Client: My target is a GIY-YIG domain-containing protein from Pseudomonadota, possibly just one domain of it: MQKQPCVYFLSSVNKNALYIGVTSNLKKRVWLHKSNAVNGFSKRYQTHELIYFELYSTMDLAIAREKQVKKWRRQWKNELVDTHNPEWLDLYLSL

My starting minibinder is: MDKKELLKKLRKVIKNQLKATLREAKKKKGKDSPAVKEIERIIKEFAKENSPEYLEKLKKKLKRLMKKNRKFRRFFQRAAVWVQFFIELQQ

Computed backbone of the complex, before any changes:
Amino acid sequence: MQKQPCVYFLSSVNKNALYIGVTSNLKKRVWLHKSNAVNGFSKRYQTHELIYFELYSTMDLAIAREKQVKKWRRQWKNELVDTHNPEWLDLYLSL
Amino acid sequence: MDKKELLKKLRKVIKNQLKATLREAKKKKGKDSPAVKEIERIIKEFAKENSPEYLEKLKKKLKRLMKKNRKFRRFFQRAAVWVQFFIELQQ
């Protein structure tokens, strides 16, 4: 699979926890989060539902964006998701 | 953890998600509704089946139910996601 730098958001089922990450292989990374959720390694605040992502041409650009977004207040992160994925559906099936 | 144990745990995850979907469907549509009857049938079938062919059909059925039942479609979508994950793990 070709590398595709991106920033992604994972949510817990109850939406109380958000995880912000960067990767060059989104499907594989989300697959690993889901595998860990099934194994029980991250029982508390299990974030495995892919609710948002942004694509970048380089890892440097994606990393810069990740650092920026991680500094945001939770309200701003929620608003970004609400704008692009208002139902907060798990986007895994579209990958 | 080995692949066999992960698949076993994943079957439990899917079963539990289908049961959660059933509870929500009963709440939203009533216990005698077509949606509830369909989910009950799916739970019985899933208990007996694990072939790749069945799982692909189940995924498609869940996606159709997601479209028909907009008020609680997240529940069907979660089930379909886990079924897709199961299919991928078997490969």

Where do they meet?

Consultant: The binder's fourth helix lies across target residues K27, W31, K34, S35, V38, Y92 and L93, all helical, and reaches neighbouring strands and loops. Its first helix also meets target V38. All structures and outcomes here are computed rather than measured, so real binding may differ.

Client: Does L6I/W82E disrupt the binder's association with the target?

Consultant: Yes, the predicted disruption is severe, so the starting design remains the baseline. Binder W82, in helix 4, rests against target K34, V38 and H48, whereas glutamate finds no lasting partner. In helix 1, I6 only grazes target V38, which leucine packs against. Losing the broad aromatic surface probably hurts, though both substitutions may contribute.

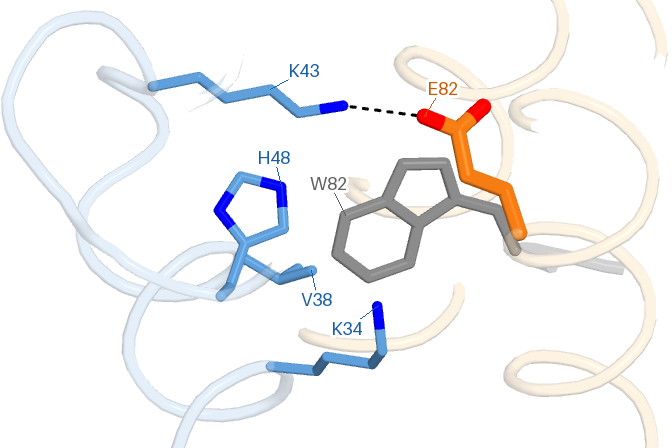
Binder W82E, with the old side chain gray, the new one orange, and target K34, V38, K43 and H48 blue. Dashes in these pictures mark polar contacts in a single prediction; the text goes by what most predictions agree on, which may be fewer bonds.

Client: Would the binder bind better or worse after L6F/K63I?

Consultant: Better, by prediction, and this candidate becomes the baseline. Binder F6 keeps leucine's contact with target V38 and adds target S35 and N39, suggesting that the ring covers more of that helix. Binder position 63, in helix 3, has no stable contact before or after, but I can't exclude a contribution from it.

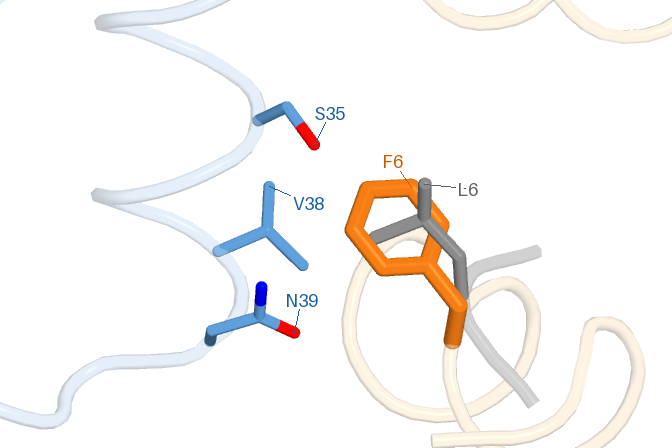
Binder L6F beside target S35, V38 and N39.

Client: In the computational model, does R78Q/F85Y tighten or loosen the complex?

Consultant: It loosens it greatly. Binder Q78 still touches target E49, but loses arginine's salt bridge to it and the contact with target V13. Binder Y85 stays against target W31 and K34 and forms a hydrogen bond to the target's S35 backbone. The lost charge is a plausible cause, though accommodating a hydroxyl could also be costly.

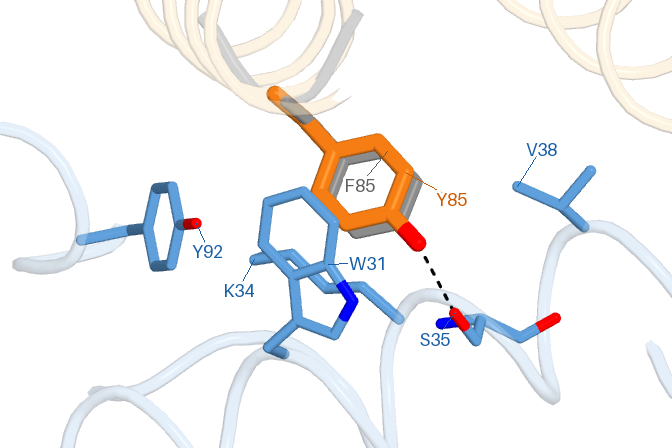
Binder F85Y among target W31, K34, S35, V38 and Y92.

Client: I'm worried R74E/Q77M might wreck binding. Should I be?

Consultant: Yes, binding is predicted to worsen sharply. In the baseline, binder R74 touches target L89 and sits near the like-charged target K15, while binder Q77 hydrogen-bonds to the target's D90 backbone. Glutamate might relieve that repulsion, but the target has acidic residues nearby too, and methionine lacks glutamine's amide. The candidate has no reliable placement, so these explanations are tentative.

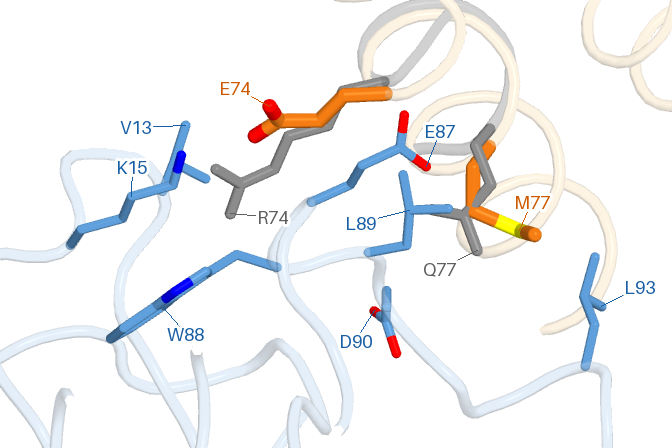
Binder R74E/Q77M near target K15, E87, L89 and D90.

Client: Does Q77E/R78M disrupt association?

Consultant: Yes, it is expected to disrupt it badly, and the new contacts are uncertain. Binder M78 cannot reproduce arginine's salt bridge with target E49, while E77 replaces a neutral amide beside target D90 with a negative charge. Both plausibly make helix 4 a poorer match for this acidic region.

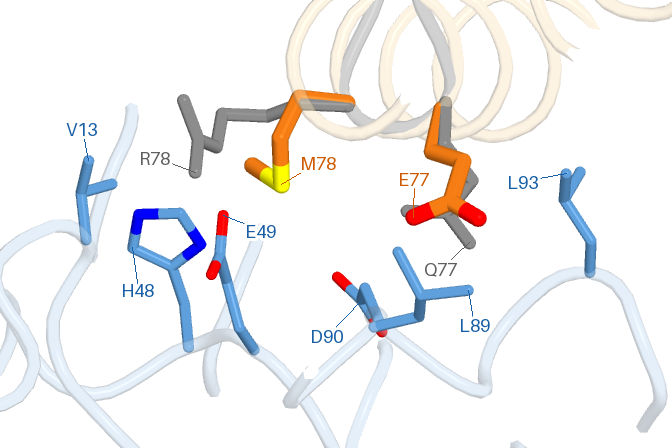
Binder Q77E/R78M laid onto the baseline pose, near target V13, E49, L89 and D90.

Client: Would binding be better or worse with V81F/W82L?

Consultant: Much worse, according to the prediction, which settles on no convincing arrangement. Binder V81 nestles among target K34, D90, Y92 and L93, where phenylalanine may be too bulky. Next door, leucine may be too small to span tryptophan's patch. Staying hydrophobic is apparently not enough.

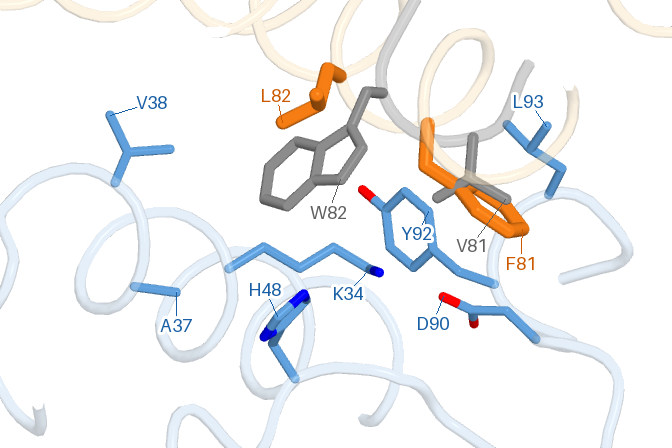
Binder V81F/W82L with target K34, V38, H48, D90, Y92 and L93.

Client: Does R74L/W82T tighten or loosen the modelled complex?

Consultant: It loosens it considerably, leaving no trustworthy pose. Leucine removes the binder's positive charge near target K15, but the small, polar threonine offers little to replace the indole against target K34, V38 and H48. I suspect W82T, although the two effects aren't separated.

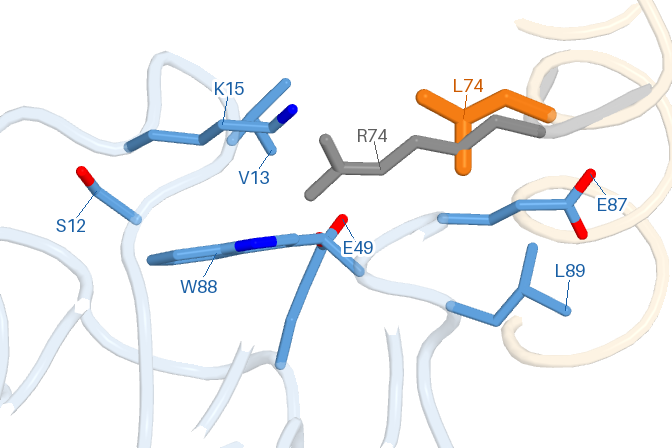
Binder R74L near target V13, K15, E87 and L89.

Client: Should I worry that L10V/Q77N might wreck binding?

Consultant: No, it is predicted to enhance it, and this candidate becomes the baseline. Both side chains shorten while keeping their partners. Binder V10 touches target V38, and binder N77 lies against target L89 and D90, retaining the backbone hydrogen bond. Elsewhere, binder K9, I63 and R73 gain contacts with target V38, L93 and L89 respectively, while binder M1 leaves target N39. Shorter side chains may let the helices settle differently, but neither substitution can be credited alone.

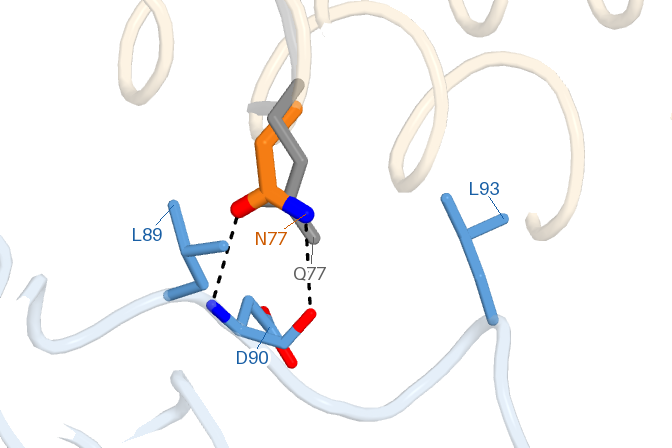
Binder Q77N beside target L89, D90 and L93.

Client: Does F6Q/V81E disrupt association with the target?

Consultant: Yes, predicted association suffers heavily, with no dependable geometry to inspect. Glutamine removes the binder's ring from target S35, V38 and N39. Glutamate brings a charge into valine's snug position beside target D90, where burial and repulsion could both be costly.

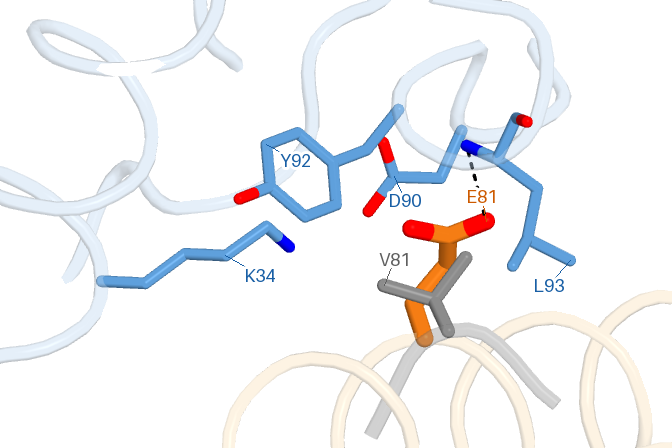
Binder V81E among target K34, D90, Y92 and L93.

Client: Would the binder do better or worse after I63Y/R73L?

Consultant: Far worse in predicted binding. Binder R73 forms a salt bridge with target E87, which leucine cannot make, and also touches target L89. Binder I63 now meets target L93, where tyrosine might fit poorly. The candidate's placement is too uncertain to tell which matters more.

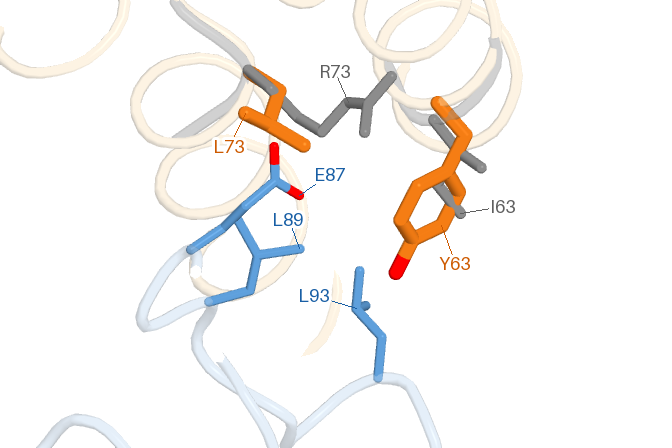
Binder I63Y/R73L laid onto the baseline pose, beside target E87, L89 and L93.

Client: In the model, does the binder's R78Y/L89I tighten or loosen the complex?

Consultant: It loosens it. Tyrosine lies against target V13 and E49 but supplies no salt bridge. The binder's own L89, late in helix 4, rests on target W31, which isoleucine only brushes. Lost charge pairing and altered branching could each contribute.

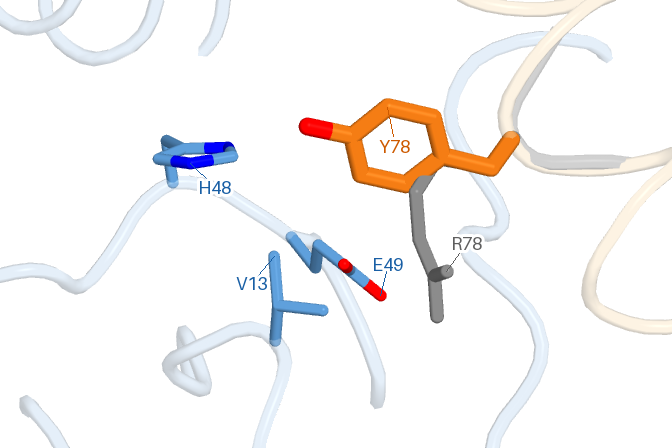
Binder R78Y near target V13, H48 and E49.

Client: I'm concerned F6W/W82V might spoil binding. Is that justified?

Consultant: Yes, binding is predicted to worsen. Binder W6 reaches target W31 and hydrogen-bonds to target N39, but gives up target V38. Binder V82 holds none of tryptophan's contacts. The decline is milder than in the earlier candidates replacing W82, so W6 may compensate partly, though their baselines and substitutions differ.

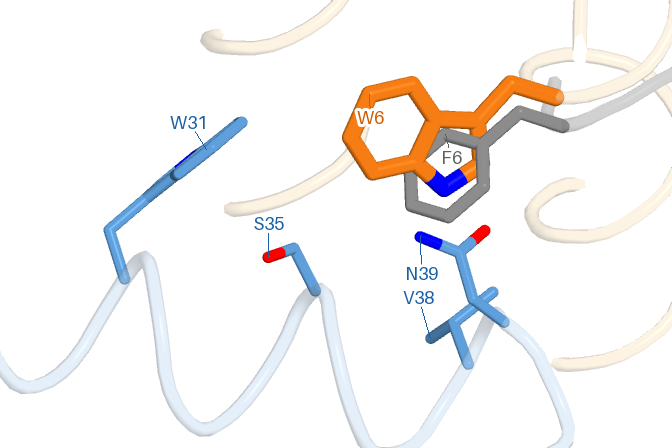
Binder F6W alongside target W31, S35, V38 and N39.

Client: Does K9L/R78K disrupt the association?

Consultant: Yes, the computed association is weaker. Binder L9 touches target V38, as lysine does. Binder K78 preserves the salt bridge with target E49 but loses target V13. Arginine's longer reach and flat guanidinium group may therefore matter alongside its charge.

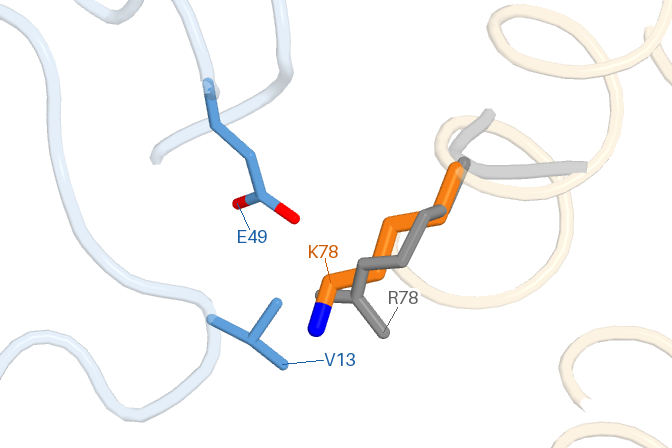
Binder R78K beside target V13 and E49.

Client: Would it bind better or worse after R70Y/W82G?

Consultant: Much worse is the prediction. Binder position 70, in a loop, only skims target E87 with either side chain. Glycine at binder position 82 loses the packing against target K34, V38 and H48 and may destabilize helix 4. Neighbouring binder V81 also loses target K34. The contacts point mainly to W82G.

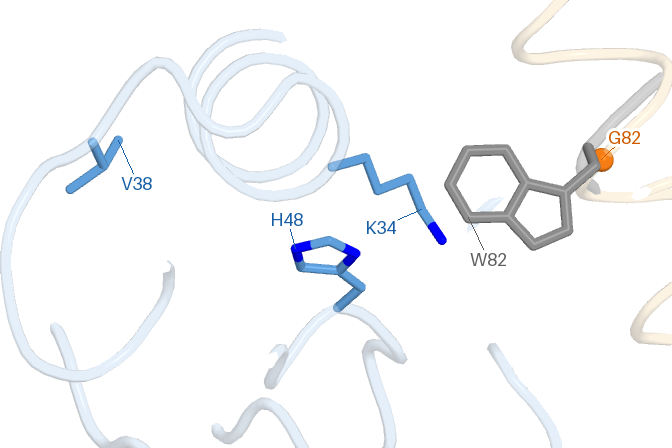
Binder W82G facing target K34, V38 and H48.

Client: Does R78A/Q84V tighten or loosen the computed complex?

Consultant: It loosens it drastically, and no clear binding arrangement emerges. Alanine has neither the charge to pair with target E49 nor arginine's reach toward target V13. Binder Q84 lies against target L93, and valine is shorter and less suited to a helix, so it may add to the damage.

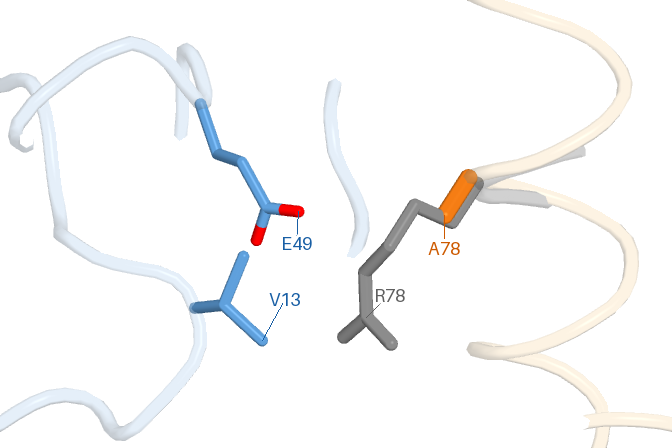
Binder R78A laid onto the baseline pose, near target V13 and E49.

Client: I'm worried K9L/A80I might ruin binding. Should I be?

Consultant: No, predicted binding is about the same, and the baseline stays. Binder L9 keeps target V38. Binder I80 packs against target L93, which alanine hardly reaches, but binder I63 loses that same partner and binder R73 loses target L89, so the changes may cancel. This also hints that R78K is the costly half of K9L/R78K.

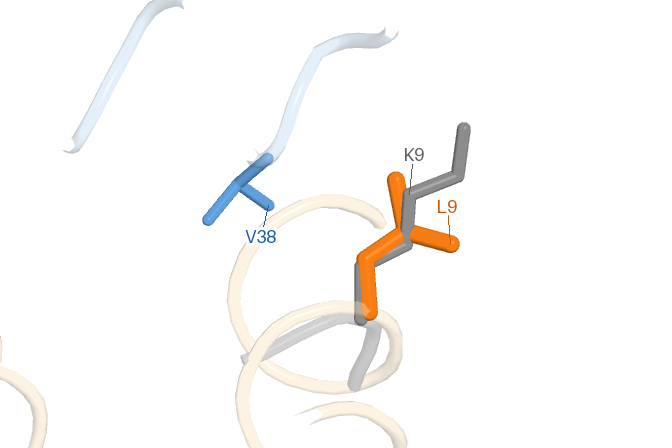
Binder K9L beside target V38.

Client: Which design comes out best overall?

Consultant: The one carrying L6F/L10V/K63I/Q77N. It has a confidently modelled interface and is predicted to bind far better than the start: MDKKEFLKKVRKVIKNQLKATLREAKKKKGKDSPAVKEIERIIKEFAKENSPEYLEKLKKKLIRLMKKNRKFRRFFNRAAVWVQFFIELQQ

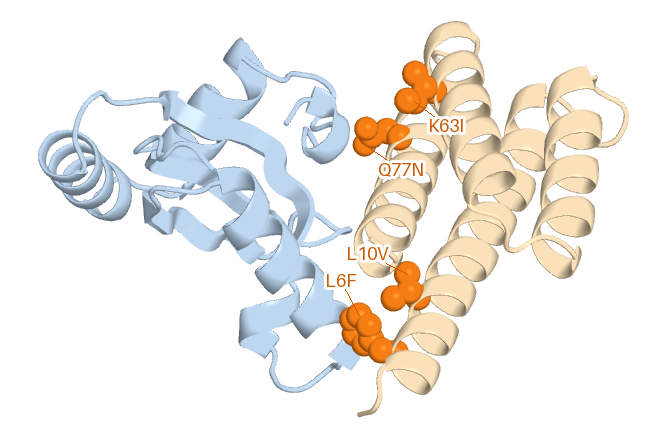
The whole final complex, with the target pale blue, the binder pale orange and the side chains of L6F/L10V/K63I/Q77N as orange spheres.

Client: So what does this target want from a binder?

Consultant: The predictions favor a helix with a closely fitted hydrophobic centre: compact V81, a broad indole at W82 against target K34, V38 and H48, and binder F85 and L89 against target W31. Around it they favor complementary charges, with binder R73 pairing with target E87 and binder R78 with target E49. Binder E88 pairs with target K27, though no candidate tests it.

The preferred design also has a short amide at binder position 77 for the target's D90 backbone, binder I63 and Q84 against target L93, and an aromatic F6 and small hydrophobic V10 over target V38. Because substitutions come in pairs, these individual preferences are inferences. The clearest things to avoid are replacing binder W82 or R78, since every such candidate fares worse, even with lysine at 78. The predictions also discourage bulk or charge at binder position 81 and new acidic side chains at 74 or 77.